# Substitutions in a helical minibinder against a deazaflavin-dependent oxidoreductase

The starting design was a 72-residue minibinder with three helices. Its target was a nitroreductase family deazaflavin-dependent oxidoreductase from an unclassified Chloroflexota bacterium, possibly represented here by a single domain.

Target sequence: MVAIWRLHRTAFRLSGGRLGARINGMPVLLLTTRGRKSGRPKSVALQYVPEGAGYAVIASYAGEDRDPAWWRNLKVHPEAEVLIGGKTTRIRAREIDGPERERLWRKAAALYPGYDKFRKWTARRIAVVLLEPIA

Starting binder sequence: DEDEEDIVDAFVQIAQLIENAKTPEDLEDVFEILLEQMKQQMKDNKGNKKLTKKIKKQFKKLLKLFFKKLAQ

Predicted structure:
């Protein structure tokens, strides 16, 4: 097992991080936000759901009663970068409300049922955030 | 503080990715993004010994969680 993972790690490095290009792959991205106080880069790996040209992410800090740091950063500095499949894309974050929030939630929960558990565990309104590419 | 909070939250989020992985292929994707997150965190905090030590400690914990999941 370790040797297989070392081979995959080597291939990833040689390919320039093309991980997110696989058809059956888990949709993960690396989000780099500006720190809400410092403005310094803050990186976090997240699951996402494709939505149009953008990426929907759920601010479910594992069912905890507070917003995750990355969402708090985006609320202050909504422009950020995502790394997907070895490509860095600039994005602007927008919170999704209303019927579209519920649609995106159901889409995310269909892939990752744990989101419904987290929703039950906290009274906090868990944000659904769309990361939209910008020029 | 802000830096430590972001580092802890990133650890929690990637631990959740490990838990959500359903297939060996999912674990491949999680491992690669775990490595990329570590690389970026070390770069962003270069020169800060306190934070880089914390990042390395959490990376070791994530590797333990990852291989435990892989063994299932």
């Amino acid at each position: 097992m370790v040797a297989i993972w070392r081979l995959h790690r080597t291939a990833f490095r040689l390919s320039g991080g093309r991980l997110g290009a696989r058809i059956n792959g888990m949709p993960v991205l690396l989000l780099t936000t500006r720190g809400r106080k410092s403005g310094r880069p803050k990186s976090v790996a997240l699951q996402y759901v494709p939505e149009g040209a953008g990426y929907a992410v759920i601010a479910s800090y594992a069912g905890e009663d507070r917003d995750p740091a990355w969402w708090r950063n985006l609320k202050v500095h909504p422009e950020a970068e995502v790394l997907i499949g070895g490509k860095t894309t600039r994005i602007r974050a927008r919170e999704i409300d209303g019927p579209e929030r519920e649609r995106l939630w159901r889409k995310a929960a269909a892939l990752y049922p744990g989101y419904d558990k987290f929703r039950k565990w906290t009274a906090r309104r868990i944000a659904v955030v769309l990361l939209e590419p910008i020029a | 503080d802000e830096d430590e909070e972001d580092i802890v939250d990133a650890f929690v989020q990637i631990a959740q990715l490990i838990e959500n992985a359903k297939t060996p292929e999912d674990l491949e994707d999680v491992f690669e993004i775990l490595l990329e997150q570590m690389k970026q965190q070390m770069k962003d905090n270069k020169g800060n010994k306190k934070l880089t030590k914390k990042i390395k400690k959490q990376f070791k914990k994530l590797l333990k969680l990852f291989f435990k999941k892989l063994a299932q």

All structures and binding effects described here were computed, and none was measured in an experiment.

The binder's first helix began with an acidic stretch that faced target Arg36, Arg40, Lys42 and Arg72, then ran past target Tyr61 and the strand containing Val44 to Gln47. The second helix lay against target Met26, Val28 and Leu30, and both the second and third helices touched target Trp5. Each variant was built on, and compared with, the best design up to that point, called the parent.

## 1. D6M/D29A

Binder Asp6, in the first helix, formed a salt bridge with target Arg36, hydrogen-bonded to Asn73 and touched Lys42 and Ala69. Binder Asp29, in the second helix, paired with target Arg22 and hydrogen-bonded to the Met26 backbone.

Predicted binding was stronger with the two substitutions, and this variant became the parent. Met6 lay against target Lys42, Ser43, Val44, Ala69 and Trp70, while Ala29 only grazed Ala21 and Ile23. A flexible, nonpolar methionine may have suited this partly hydrophobic patch better than a short carboxylate, although the gain could not be assigned to either substitution alone.

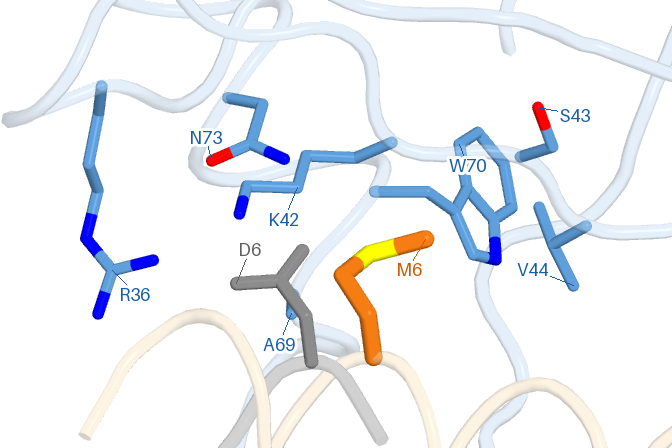
D6M is shown with the old side chain in gray, the new one in orange, and target Arg36, Lys42, Ser43, Val44, Ala69, Trp70 and Asn73 in blue. The close-ups each come from a single predicted structure, whose polar contacts are dashed; the description keeps to bonds found in a majority of the models.

## 2. Q16W/E32Q

In the parent, binder Gln16 in the first helix rested against target Tyr112 and Phe118, and binder Glu32 in the second touched target Arg18.

The variant scored far below the parent. Both new side chains kept the same partners, so their contacts did not explain the drop. Tryptophan may have been too bulky, or the loss of negative charge near an arginine may have mattered.

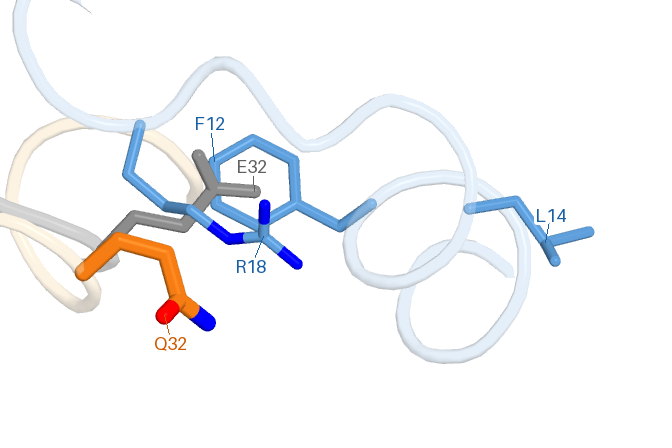
The E32Q site is shown with target Phe12, Leu14 and Arg18.

## 3. D3E/E5A

Both positions lay in the acidic start of the first helix. Binder Asp3 made salt bridges with target Arg40 and Lys42, and binder Glu5 with target Arg36 and Arg72.

Together the substitutions were predicted to impair binding. Glu3 kept only the Lys42 bridge, and Ala5 merely brushed target Ala69 and Arg72. Poorer charge pairing on this basic surface was the likely cause.

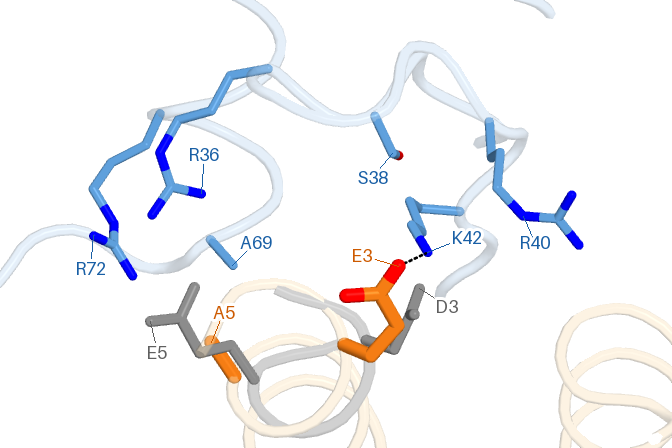
D3E and E5A are shown with target Arg36, Ser38, Arg40, Lys42, Ala69 and Arg72.

## 4. E19D

Binder Glu19, near the end of the first helix, hydrogen-bonded to target Tyr112 and formed a salt bridge with Lys117.

Shortening it was predicted to be harmless but brought no gain, so the parent was kept. Asp19 held the hydrogen bond and leaned against Tyr112, but lost the Lys117 pairing. That salt bridge apparently contributed little, or the added contact with the tyrosine made up for it.

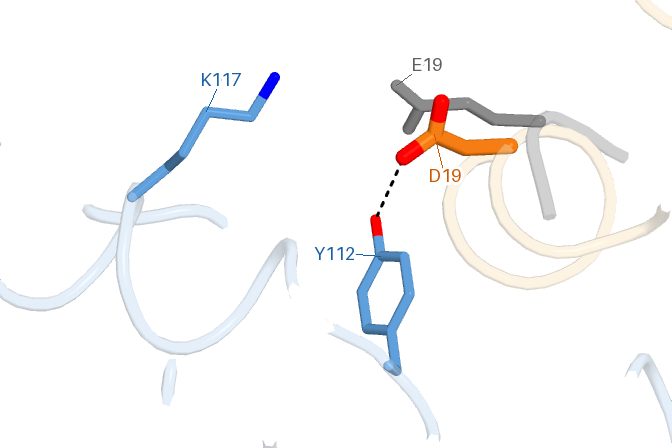
E19D is shown with target Tyr112 and Lys117.

## 5. M6D/Q40D

This variant restored aspartate in place of binder Met6, which occupied the patch around target Val44, Ala69 and Trp70. It also replaced binder Gln40, a second-helix residue touching target Leu30.

Predicted binding was weaker. Asp6 touched target Lys42 and hydrogen-bonded to Asn73 but left the nonpolar patch, and Asp40 made only marginal contact with Leu30 and Ser43. The result was consistent with a useful role for Met6, though placing a charge near a leucine could also have been costly.

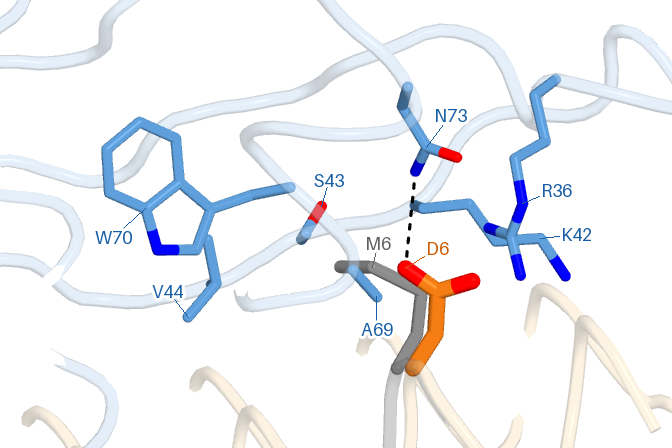
M6D is shown with target Arg36, Lys42, Ser43, Val44, Ala69, Trp70 and Asn73.

## 6. E2Y/L17G

Binder Glu2 hydrogen-bonded to the target backbone from Arg36 to Ser38 and to the Ser38 side chain, and paired with Lys42. Farther along the first helix, binder Leu17 sat against target Ile23, Val28 and Gln47.

The pair was predicted to be very harmful. The binder could no longer be placed reliably, so no new contacts could be described. Tyrosine lacks the carboxylate that engaged the target loop, while glycine removes a hydrophobic side chain and tends to destabilize helices. Either could have been responsible.

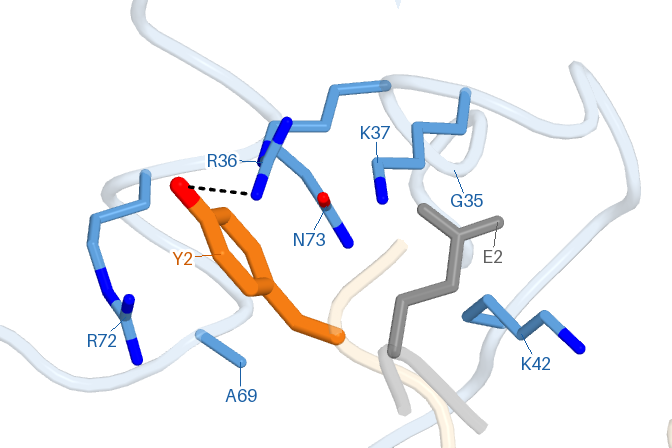
The E2Y site is shown with target Gly35, Arg36, Lys37, Lys42, Ala69, Arg72 and Asn73.

## 7. E5A/Q37E

Binder Glu5 bridged target Arg36 and Arg72, and binder Gln37, in the second helix, hydrogen-bonded to the backbone of target Ala45.

This combination scored below the parent. Glu37 preserved the backbone hydrogen bond, whereas Ala5 made neither salt bridge. Since both variants containing E5A had fared poorly, suspicion fell on position 5, although the new charge at position 37 was not tested separately.

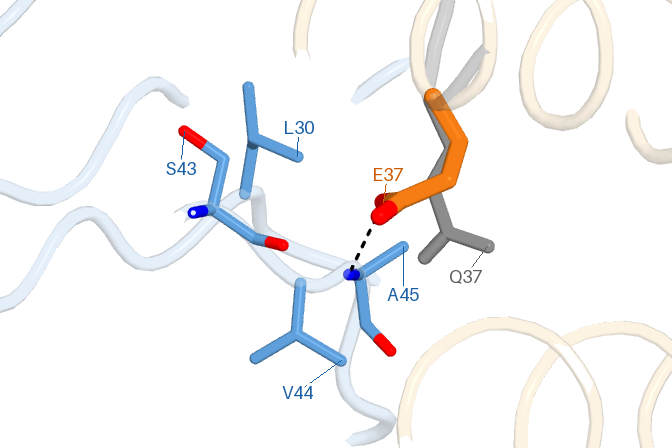
Q37E is shown with target Leu30, Ser43, Val44 and Ala45.

## 8. E2D/A29F

Here binder Glu2, which engaged the target's Arg36 to Ser38 loop and Lys42, was shortened. Binder Ala29, in light contact with target Ala21 and Ile23, was enlarged.

The changes were predicted to impair binding. Asp2 still hydrogen-bonded to the backbone of target Arg36 and Lys37 but lost Ser38 and Lys42, while Phe29 gained contacts with Gly20, Met26 and Val28. Glutamate's extra reach may have been worth more than the new packing, or the phenyl ring may itself have fitted poorly.

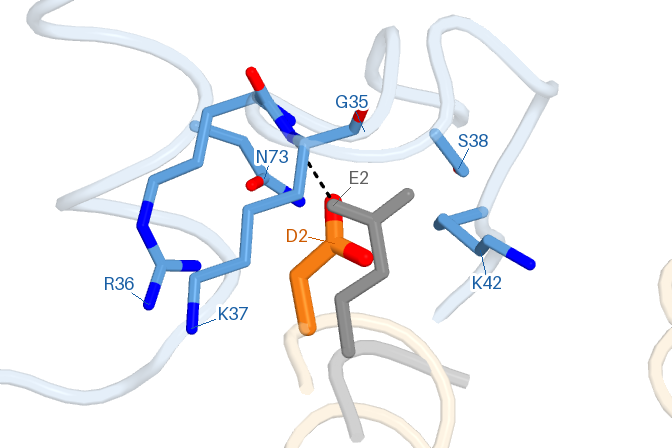
E2D is shown with target Gly35, Arg36, Lys37, Ser38, Lys42 and Asn73.

## 9. Q41Y

Binder Gln41, late in the second helix, had no persistent partner on the target.

Tyrosine at this position was predicted to be helpful, and the variant became the new parent. Tyr41 hydrogen-bonded to the backbone of target Ser43. Its long, rigid side chain probably carried a hydroxyl to a strand that glutamine had not held. The gain came despite a few lost contacts elsewhere, including that of binder Leu17 with target Val28.

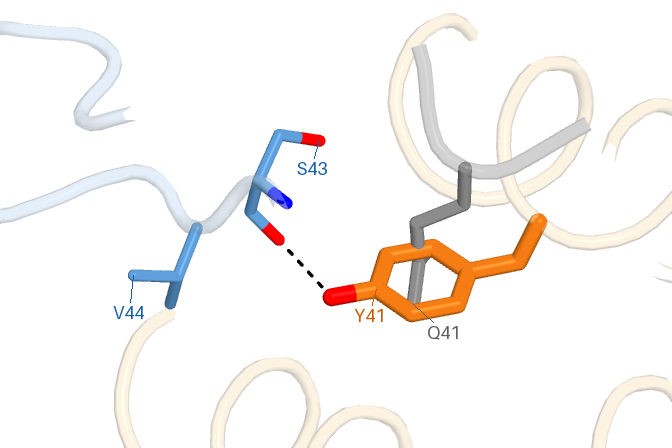
Q41Y is shown with target Ser43 and Val44.

## 10. D26V

Binder Asp26, near the start of the second helix, touched target Ile23 and hydrogen-bonded to the backbone of Asn24.

With valine there, predicted binding was weaker. Val26 contacted target Ile23 and Met26 but could not make the hydrogen bond, and binder Asn20 also lost its bond to the Ile23 backbone. The added nonpolar contact seemingly did not repay the loss of these polar links.

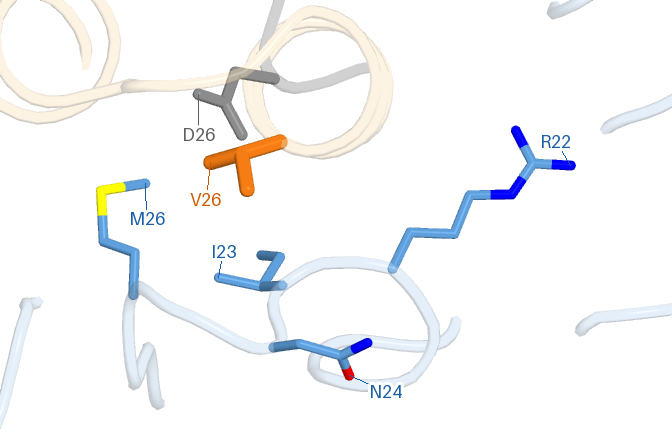
D26V is shown with target Arg22, Ile23, Asn24 and Met26.

## 11. E5M

This variant changed only binder Glu5, the partner of target Arg36 and Arg72.

The substitution was predicted to be harmful. Met5 lay along target Ala69 and Arg72 but formed no salt bridge. Because methionine has about the same reach as glutamate, the result suggested that this position needed charge and not simply length.

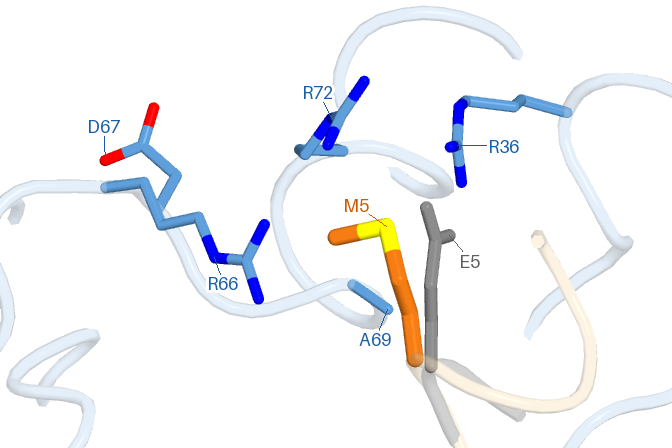
E5M is shown with target Arg36, Arg66, Asp67, Ala69 and Arg72.

## 12. E36I

Binder Glu36, in the second helix, rested against target Phe12.

The isoleucine variant scored about level with the parent and was not carried forward. Ile36 kept the Phe12 contact and added target Leu19. A hydrophobic side chain was chemically reasonable among these neighbors, and the contacts did not reveal why it brought no benefit.

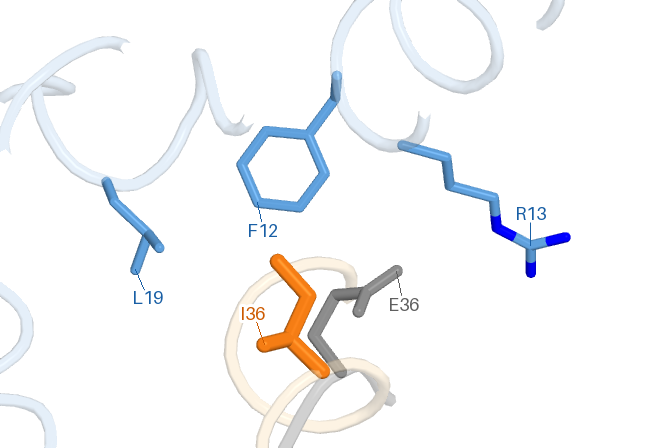
E36I is shown with target Phe12, Arg13 and Leu19.

## 13. E5R/E28K

Two binder glutamates were given positive charges. Glu5 had paired with target Arg36 and Arg72, and Glu28, in the second helix, had touched target Trp5.

Predicted binding was much weaker. Arg5 sat near target Arg36, Arg66 and Arg72, and Lys28 found no lasting partner. Exchanging attraction for repulsion within the arginine cluster was the most plausible cause, though the lost Trp5 contact might have contributed.

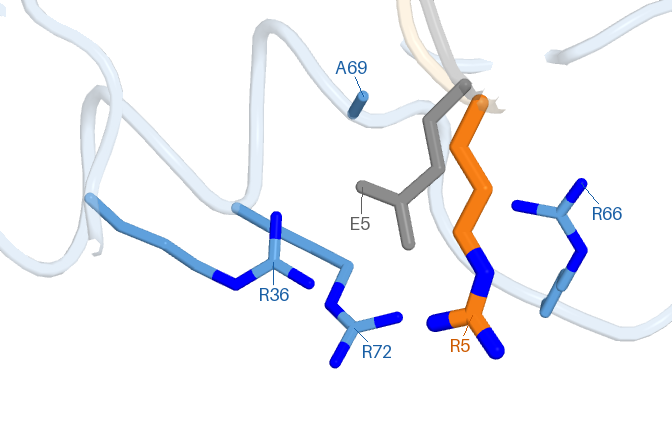
E5R is shown with target Arg36, Arg66, Ala69 and Arg72.

## 14. E5T

Threonine, small and polar, replaced binder Glu5 at its site between target Arg36 and Arg72.

This variant scored below the parent. Thr5 only skimmed target Ala69 and engaged neither arginine. A short, neutral hydroxyl side chain was apparently no substitute for the carboxylate.

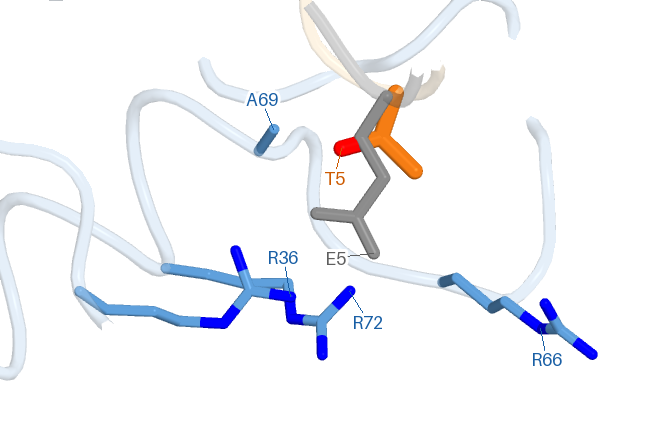
E5T is shown with target Arg36, Arg66, Ala69 and Arg72.

## 15. V8R/E28K

Binder Val8, in the first helix, lay against target Tyr61, and binder Glu28 against target Trp5.

The pair was predicted to leave binding essentially unchanged, and the parent stayed. Arg8 kept the Tyr61 contact and formed a salt bridge with target Glu64, while Lys28 again lacked a stable partner. Either both changes were nearly neutral or they offset each other. The tolerance of E28K here pointed to E5R as the main problem in variant 13.

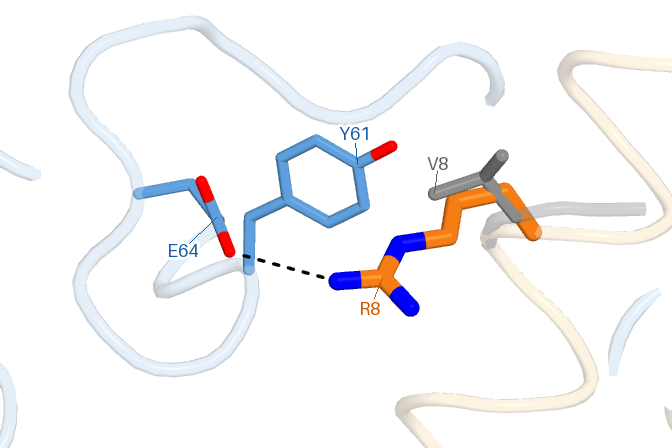
V8R is shown with target Tyr61 and Glu64.

## 16. D26V/E28T

These substitutions removed two acids from the start of the binder's second helix. Asp26 had touched target Ile23 and bonded to the Asn24 backbone, and Glu28 had touched target Trp5.

The combination was predicted to be harmful. Val26 contacted target Ile23, Asn24 and Met26 without the hydrogen bond, and Thr28 made no consistent contact. D26V had already scored below this parent on its own, so it may have accounted for the result.

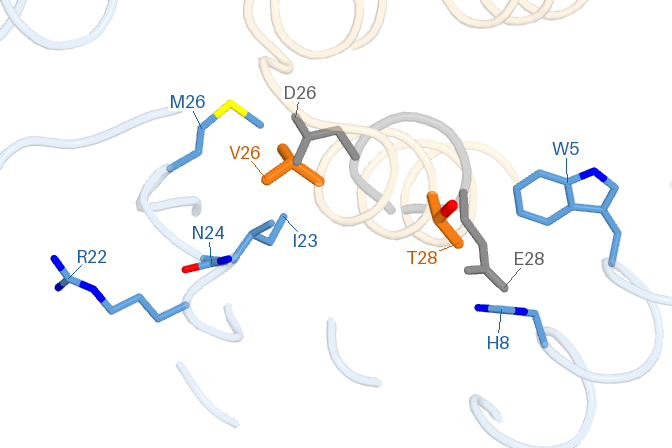
D26V and E28T are shown with target Trp5, His8, Arg22, Ile23, Asn24 and Met26.

## 17. E5H/A10H

Histidines replaced two residues of the binder's first helix: Glu5, which bridged target Arg36 and Arg72, and Ala10, which lightly touched target Val44.

The variant was predicted to impair binding severely. His5 made only glancing contacts with target Arg66, Ala69 and Arg72. His10 pressed against Val44 and Ala45 and hydrogen-bonded to the Ser43 and Ala45 backbone, but binder Glu2 and Asp9 each lost a bond to the target backbone. Losing the Glu5 charge probably hurt, and the bulkier residue at position 10 may also have shifted the helix.

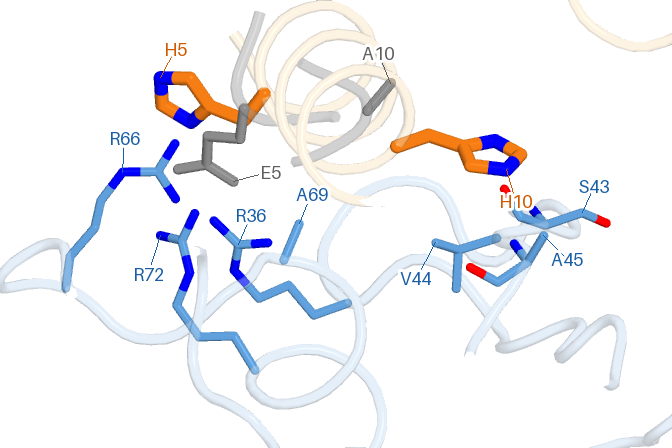
E5H and A10H are shown with target Arg36, Ser43, Val44, Ala45, Arg66, Ala69 and Arg72.

## The final design and what the predictions favored

The best design was variant 9, which carried D6M/D29A/Q41Y. It scored far above the starting design, and its interface was predicted with confidence.

Final binder sequence: DEDEEMIVDAFVQIAQLIENAKTPEDLEAVFEILLEQMKQYMKDNKGNKKLTKKIKKQFKKLLKLFFKKLAQ

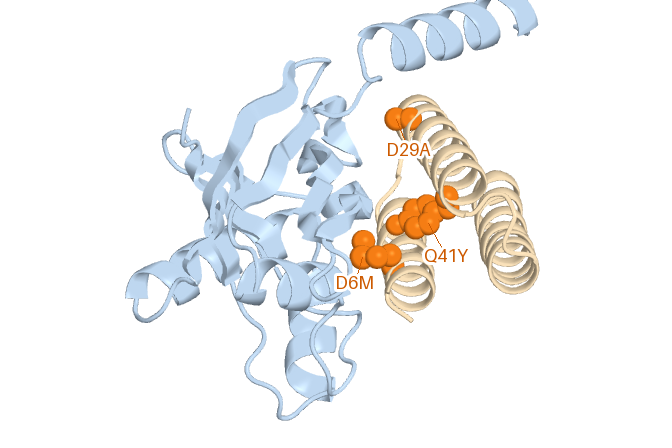
The final complex is shown with the target in pale blue, the binder in pale orange, and the side chains that differ from the start as orange spheres.

Above all, the predictions favored acidic binder residues facing the target's basic patch. The clearest case was Glu5, paired with target Arg36 and Arg72: every variant that replaced it scored lower, including the single changes to methionine and threonine. Glu2 against the target's Arg36 to Ser38 loop and Asp3 beside target Lys42 also appeared worth keeping, although each was changed only in combination.

Next to that patch, the better designs carried a nonpolar methionine at binder position 6, against target Val44 and Ala69, together with a small alanine at position 29. Hydrogen bonds to the target backbone were favored as well, with single substitutions supporting binder Tyr41 at target Ser43 and binder Asp26 at target Asn24. Binder positions 19 and 36 tolerated the changes tried, as did 8 and 28 when changed together.

The changes to avoid were a neutral or positive side chain facing the target's arginine cluster and the exchange of the hydrogen bond at binder position 26 for nonpolar contact. Tyrosine at binder position 2, histidine at 10, tryptophan at 16 and glycine at 17 also deserved caution, since each appeared in a pair with much weaker predicted binding.